Designing a minibinder against the morphology and auto-aggregation control protein

The target is the morphology and auto-aggregation control protein from Pseudomonadota.

Target sequence: MESFIEVPLFDEPMMLAIYEDHPWANRDRVPMADLAGEKLLMLEDGHCLRDQAMGFCFEAGADEDTHFRATSLETLRNMVAAGSGITLLPALSVPPERRRDGVVYLPCIKPEPRRTIGLVYRPGSPLRSRYEQLAEAIRSSMDGRFDSALKQAV

Starting binder: GRKRYVISSAEQFVEFLESLLEFFERYLKKKDDEEDEEVKKVMKLIKKVLKEIKKFNDPLLFIIYS

Predicted structure:
């Protein structure tokens, strides 16, 4: 059986995306417990981000908003901007100012929801040595840097 | 929690690398650590991989969570 090489790189925080008039819009952060009883917008089945977001949603005591499921991240952002709901998005997808086009993005805490990003490649890849170098460099360089970058939202 | 894997196309991997590069650029600009040599080294390597990846069209990216 052919196998892949799997190298964990870093843990990426998930951020809460809310409309700009939401009661929480001026908070610095949101405890996950505050999501209890809330309904979150989700992507359609088959998106890995849906399953990740559902996991955090469930653990916090929240539920999926089943009225609509978005087919893309951009549709999901547009629904949030229109006031249709709130959602969880990965930090790499969040604009640096944490406020854009009617959406506000907030860190979550207690616990901070995070997903693990990994690099997976075939042992016979022509770029194998590059991937090994890249994985090591990313692993060492990401430690703590999401926290630093996210604390300085404008 | 569930483990999920995303098998990425070369295009999706390029998009991920570009997003990571943009994140590092923002990080360096915030003056917290403009002389972070570790970040500068990984950014150079990302740029090198982006140039090389077209030749091989082979990378896969998995997102692993639990």
């Amino acid at each position: 059986m052919e196998s892949f090489i799997e190298v964990p790189l870093f843990d990426e925080p998930m951020m809460l995306a809310i409309y700009e008039d939401h009661p929480w819009a001026n908070r610095d952060r949101v405890p996950m417990a505050d999501l209890a009883g809330e309904k979150l917008l989700m992507l359609e089945d088959g998106h890995c981000l849906r399953d990740q977001a559902m996991g955090f949603c469930f653990e916090a005591g929240a539920d999926e908003d089943t009225h609509f499921r978005a087919t893309s991240l951009e549709t999901l952002r547009n629904m949030v901007a229109a006031g249709s709901g709130i959602t969880l998005l990965p930090a790499l997808s969040v604009p640096p100012e944490r406020r854009r086009d009617g959406v506000v993005y907030l860190p979550c805490i207690k616990p901070e929801p995070r997903r693990t990003i990994g690099l997976v490649y075939r042992p016979g890849s022509p770029l194998r040595s590059r991937y090994e170098q890249l994985a090591e460099a990313i692993r060492s360089s990401m430690d703590g840097r999401f926290d630093s970058a996210l604390k300085q939202a404008v | 929690g569930r483990k999920r894997y995303v098998i990425s196309s070369a295009e999706q991997f390029v998009e991920f690398l570009e997003s990571l590069l943009e994140f590092f650029e923002r990080y360096l600009k915030k003056k917290d650590d403009e002389e972070d040599e570790e970040v500068k080294k990984v950014m150079k390597l990302i740029k090198k991989v982006l140039k090389e990846i077209k030749k091989f069209n082979d990378p896969l990216l998995f997102i692993i969570y639990s």

All structures here are computer models, and every effect on binding is predicted from them rather than measured.

If the binder is edited by swapping valine 49 to threonine, it is predicted to bind more strongly. Valine rests against target Arg130, whereas threonine, similar in shape but more polar, meets target Leu134. Binder Phe24 and Val42 also reach target Ser141, while a few other contacts lapse. A small adjustment of the helices may be responsible, though the contacts offer no clear cause. This mutant becomes the running best.

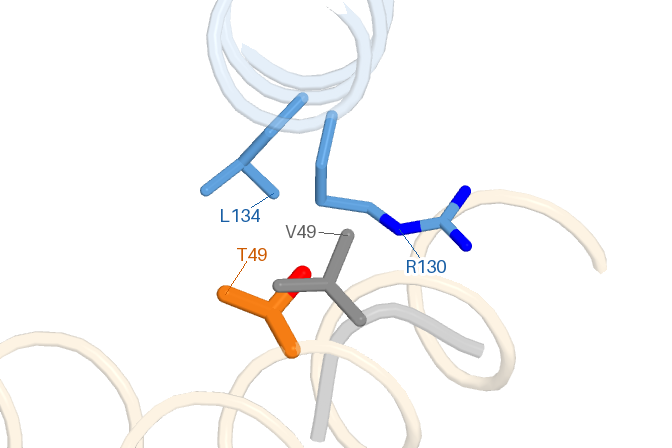
Valine 49 to threonine beside target Arg130 and Leu134, with the old side chain gray, the new one orange and target residues blue. Dashes in these pictures mark polar contacts in a single prediction; the discussion ignores those that don't recur across predictions.

The binder is next changed by swapping leucine 20 to glutamate. What follows for predicted binding is a large impairment. Leucine nestles among target Phe10, Leu92, Ile138 and Met142. Glutamate instead forms a salt bridge with target Arg77 and a hydrogen bond with Ser93, and the binder shifts. Burying a charge is costly, which probably drives it out of this greasy patch.

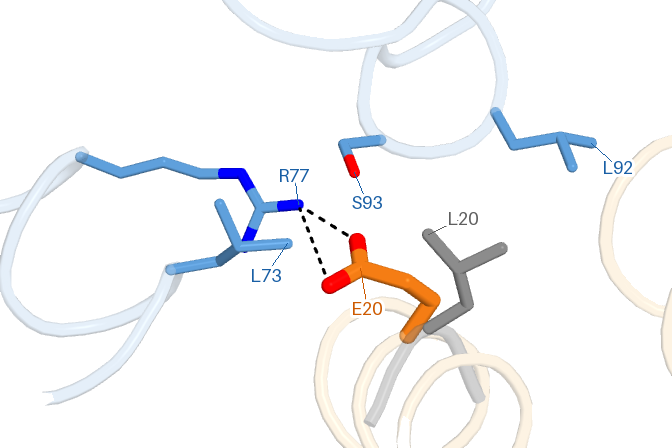
Leucine 20 to glutamate near target Arg77, Leu92 and Ser93, with the old binder laid onto the new pose.

Carrying tyrosine 65 to histidine, the modelled complex appears about as stable as the running best. Tyrosine hydrogen-bonds to target Glu6 and pairs with the backbone of Thr116, while histidine only grazes target Arg114. Those bonds seem dispensable here, but with no gain, tyrosine stays.

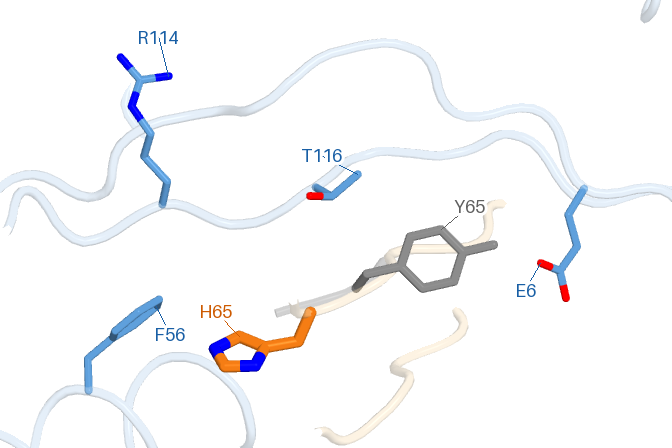
Tyrosine 65 to histidine near target Glu6, Arg114 and Thr116.

With arginine 26 to valine, leucine 45 to glutamate, phenylalanine 56 to tryptophan and aspartate 58 to glycine, the binder is expected to bind about as strongly. Binder Val26 keeps the contact with target Pro96, Glu45 gains a salt bridge with target Arg130, and Trp56 covers target Pro126 as well as Leu127. Glycine gives up the hydrogen bond to target Ser125. Gains and losses may cancel, and none of these swaps is kept.

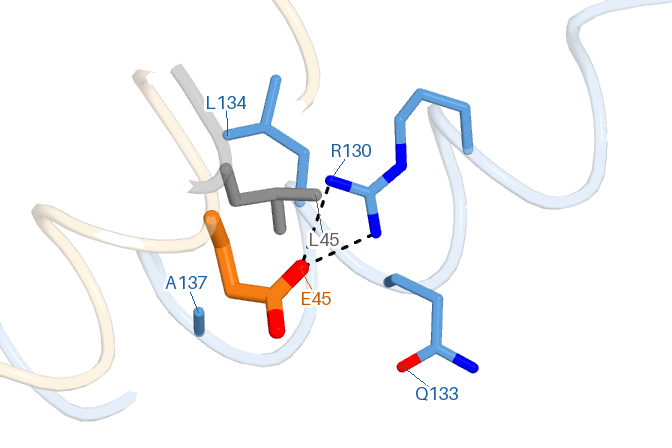
Leucine 45 to glutamate near target Arg130, Gln133, Leu134 and Ala137.

The next mutant combines glutamate 38 to lysine, phenylalanine 62 to leucine, isoleucine 63 to valine and serine 66 to asparagine. The predicted result is enhanced binding. Binder Lys38 lies against target Ser140 and Ser141, without glutamate's salt bridge to Arg145. In the binder's strand, Leu62 touches the target more lightly than phenylalanine, and Val63 preserves the backbone bond to target Gly118. Where serine only brushed target Arg115, Asn66 bonds to the backbone of Gln52 and contacts Phe56. No single swap can take the credit, and all enter the running best.

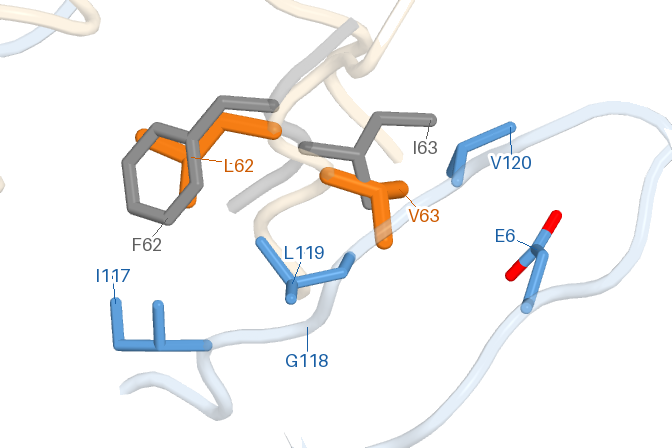
Isoleucine 63 to valine and phenylalanine 62 to leucine beside target Ile117, Gly118, Leu119 and Val120.

Carrying arginine 2 to lysine, phenylalanine 23 to arginine and valine 63 to phenylalanine, the modelled complex appears far less stable. Binder Lys2 loses arginine's hydrogen bond to target Thr116. Binder Arg23 bonds to the target backbone and still touches Leu92, but gives up the ring's contacts with Met142, Arg145 and Phe146. Binder Phe63 loses the backbone bond to target Gly118. Both poorer hydrophobic cover and a crowded strand could contribute.

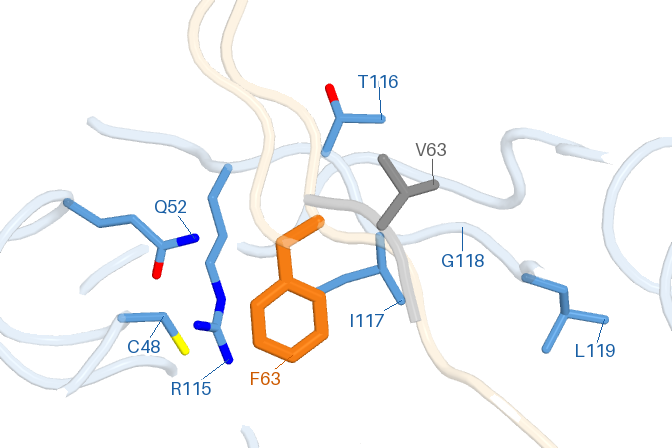
Valine 63 to phenylalanine near target Thr116, Ile117 and Gly118.

If leucine 62 is swapped to methionine, the binder is predicted to bind less strongly. Leucine skims target Ile117, Gly118 and Leu119, whereas methionine settles against Ile117. Nearby, binder Asp58 loses contacts with target Ser125 and Tyr131. The flexible side chain may unsettle the strand and its preceding loop, but the contacts leave this uncertain. Leucine stays.

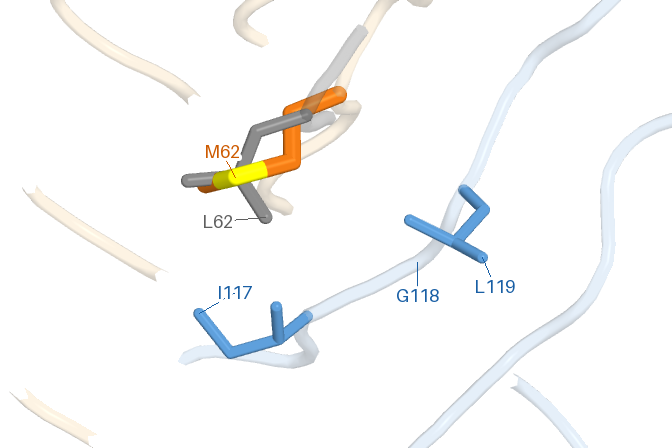
Leucine 62 to methionine beside target Ile117, Gly118 and Leu119.

The binder is changed by serine 8 to tyrosine, phenylalanine 23 to tyrosine and proline 59 to isoleucine. Predicted binding improves. Binder Tyr8 reaches target Cys48, where serine had no steady partner, and Tyr23 retains phenylalanine's contacts. Proline only brushed the target, but Ile59 fits against its Leu119, Tyr121 and Tyr131. Added nonpolar contact plausibly outweighs some polar bonds lost near the binder's N-terminus. The swaps go forward together in the running best.

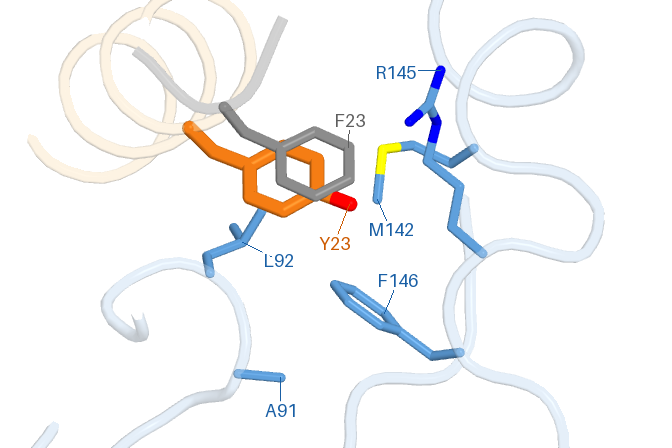
Phenylalanine 23 to tyrosine among target Leu92, Met142, Arg145 and Phe146.

Carrying glutamine 12 to serine, leucine 45 to isoleucine and aspartate 58 to valine, the complex is predicted to be far less stable than the running best. Binder Ser12 loses glutamine's hold on target Gly46 and Cys48, Ile45 no longer meets target Arg130, and Val58 cannot make aspartate's hydrogen bonds to target Ser125 and Tyr131. Lost polar anchors may matter, although glycine at 58 was tolerated in an earlier combination, so that position cannot be singled out.

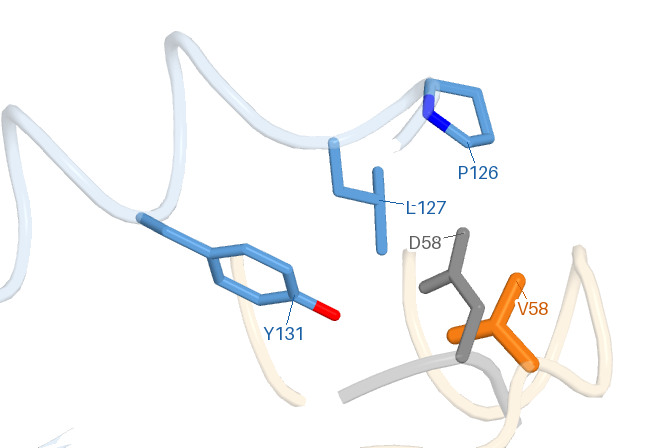
Aspartate 58 to valine near target Pro126, Leu127 and Tyr131, with the old binder laid onto the new pose.

With arginine 26 to glutamate, glutamate 35 to aspartate, isoleucine 53 to valine and isoleucine 59 to glutamate, the binder is expected to bind less strongly. Binder Glu26 turns a like-charge encounter with target Arg100 into a salt bridge, though it loses a bond to the backbone of Leu92. Position 35 has no steady contact either way. Binder Val53 loosens its touch on target Tyr131, and Glu59 trades isoleucine's nonpolar contacts for a salt bridge with target Arg122. Exposed salt bridges compete with water and may not repay the lost packing.

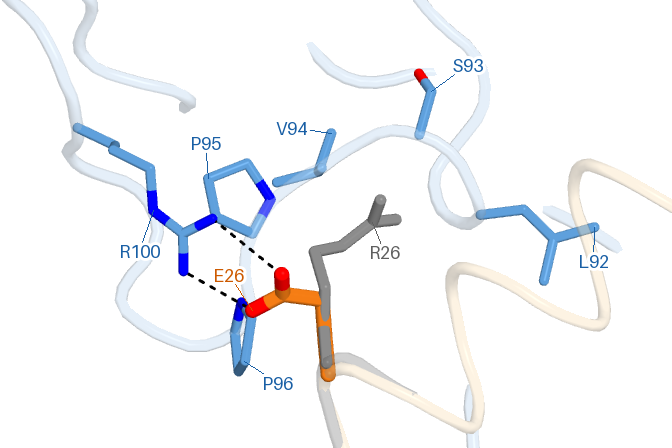
Arginine 26 to glutamate near target Leu92, Pro96 and Arg100.

Swapping valine 63 to aspartate brings a large impairment in predicted binding. Valine now lies against target Arg115, but aspartate finds no steady partner despite that positive neighbor. Binder Asp58 also loses its hydrogen bonds to target Ser125 and Tyr131. Aspartate is a poor strand former, so the swap probably disturbs more than its own site.

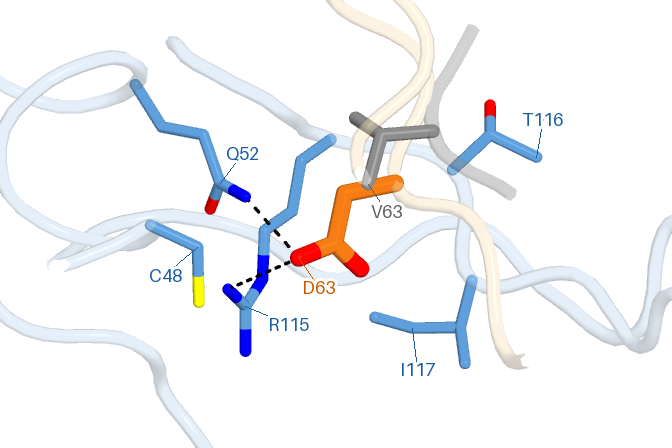
Valine 63 to aspartate near target Arg115, Thr116 and Ile117.

Carrying valine 42 to tyrosine, the modelled complex appears far less stable. Valine fits against target Ala137, Ile138 and Ser141. Tyrosine ends up at target Leu92 and Arg145, with the binder in a different pose. The ring is probably too large for the space between the binder and target helices.

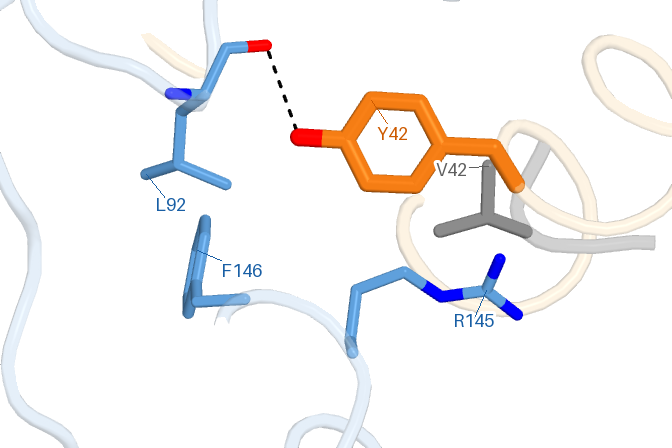
Valine 42 to tyrosine near target Leu92, Arg145 and Phe146, with the old binder laid onto the new pose.

If the binder takes valine 39 to glutamate, isoleucine 46 to phenylalanine, glutamate 52 to alanine and leucine 62 to glutamate, it is predicted to bind far less strongly. The model cannot place it reliably, so only the old contacts are informative. Binder Val39 and Ile46 lightly touch target Arg145 and Leu134, respectively, Glu52 forms a salt bridge with target Arg130, and Leu62 lies along target Gly118 to Val120. Removing that bridge and adding charge to the strand are both plausible causes.

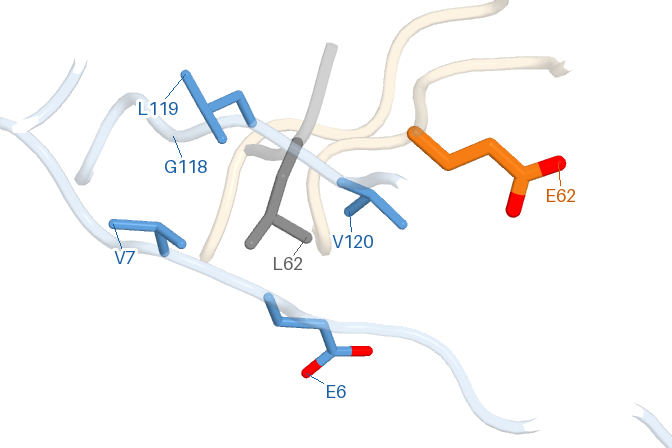
Leucine 62 to glutamate near target Glu6, Gly118, Leu119 and Val120, with the mutant laid onto the earlier design's pose.

The binder is changed by tyrosine 23 to proline. What follows is a steep fall in predicted binding. Tyrosine spans target Leu92, Met142, Arg145 and Phe146, while proline reaches only Leu92. Proline also lacks the backbone hydrogen a helix needs, and distortion may explain why binder Phe16 and Leu20 lose contacts too.

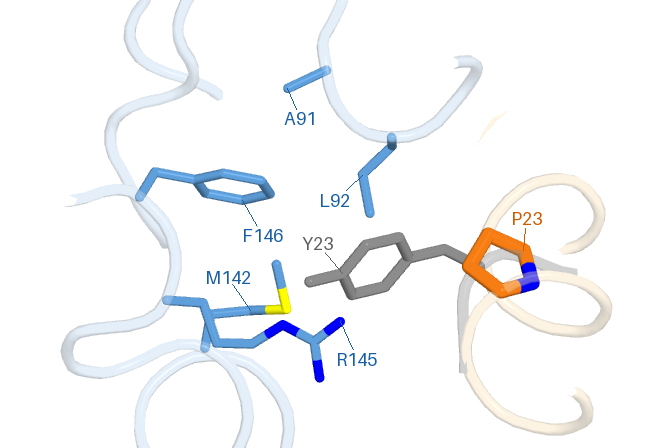
Tyrosine 23 to proline among target Leu92, Met142, Arg145 and Phe146.

Carrying tyrosine 5 to isoleucine, phenylalanine 16 to alanine and isoleucine 53 to lysine, the modelled complex appears less stable. None of the new residues holds a steady contact. Binder Tyr5 had only grazed target Glu6, but Phe16 had covered target Leu9, Phe10, Leu92 and Ile117, and Ile53 had met target Tyr131. Emptying the Phe16 site looks the likeliest cost, though it is not tested alone.

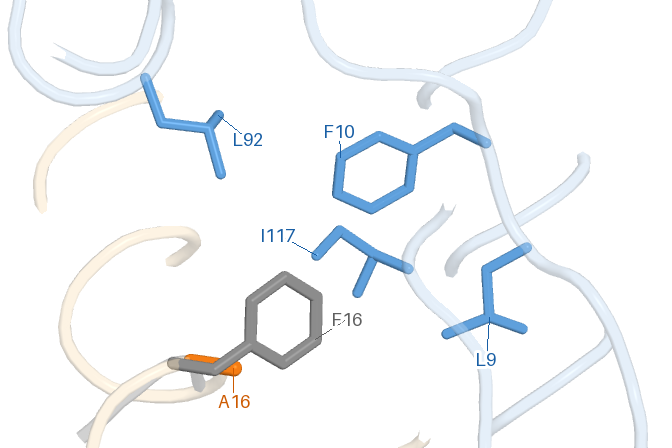
Phenylalanine 16 to alanine among target Leu9, Phe10, Leu92 and Ile117.

With phenylalanine 13 to leucine, leucine 20 to alanine and leucine 60 to phenylalanine, the binder is expected to bind about as strongly. Binder Leu13 still meets target Leu119, and Phe60 keeps the backbone bond to target Val120. Binder Ala20 only brushes target Leu92 and Met142, suggesting that glutamate's earlier penalty at this position reflects charge more than the loss of leucine's bulk. The running best is unchanged.

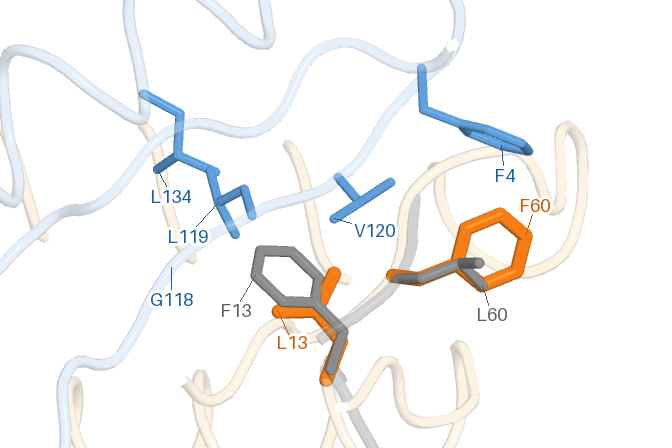
Leucine 60 to phenylalanine and phenylalanine 13 to leucine near target Phe4, Leu119 and Val120.

The best design overall is the mutant that introduced Tyr8, Tyr23 and Ile59, and it also carries Lys38, Thr49, Leu62, Val63 and Asn66. It is predicted to bind far more strongly than the starting binder, with a confidently modelled interface.

Final binder: GRKRYVIYSAEQFVEFLESLLEYFERYLKKKDDEEDEKVKKVMKLIKKTLKEIKKFNDILLLVIYN

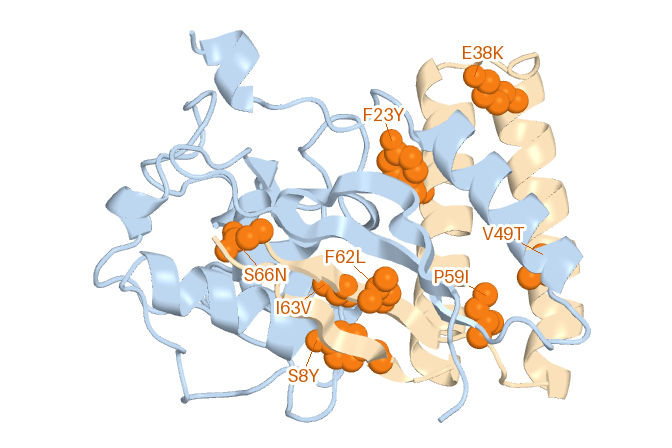
The whole final complex, with the target pale blue, the binder pale orange and side chains that differ from the start as orange spheres.

For this target, the predictions favor a nonpolar helical face beside a paired strand. On the binder's first helix, they favor rings at 16 and 23 and an uncharged residue at 20, covering the patch around target Phe10, Leu92, Met142 and Phe146. On the second, they favor compact residues, with valine at 42 against target Ala137 and Ile138 and threonine at 49 by target Leu134. The binder's strand bonds to the backbone of target Thr116, Gly118 and Val120, and does best with leucine at 62 and valine at 63, preceded by isoleucine at 59 against target Tyr131.

Binder Gln12, Glu52 and Asp58 supply polar bonds around the rim, though their individual worth is untested, and positions 13, 60 and 65 appear more forgiving. The predictions argue against negative charge at 20 or 63, a bulky ring at 42, proline at 23 and methionine at 62, and more tentatively against trading nonpolar packing for salt bridges.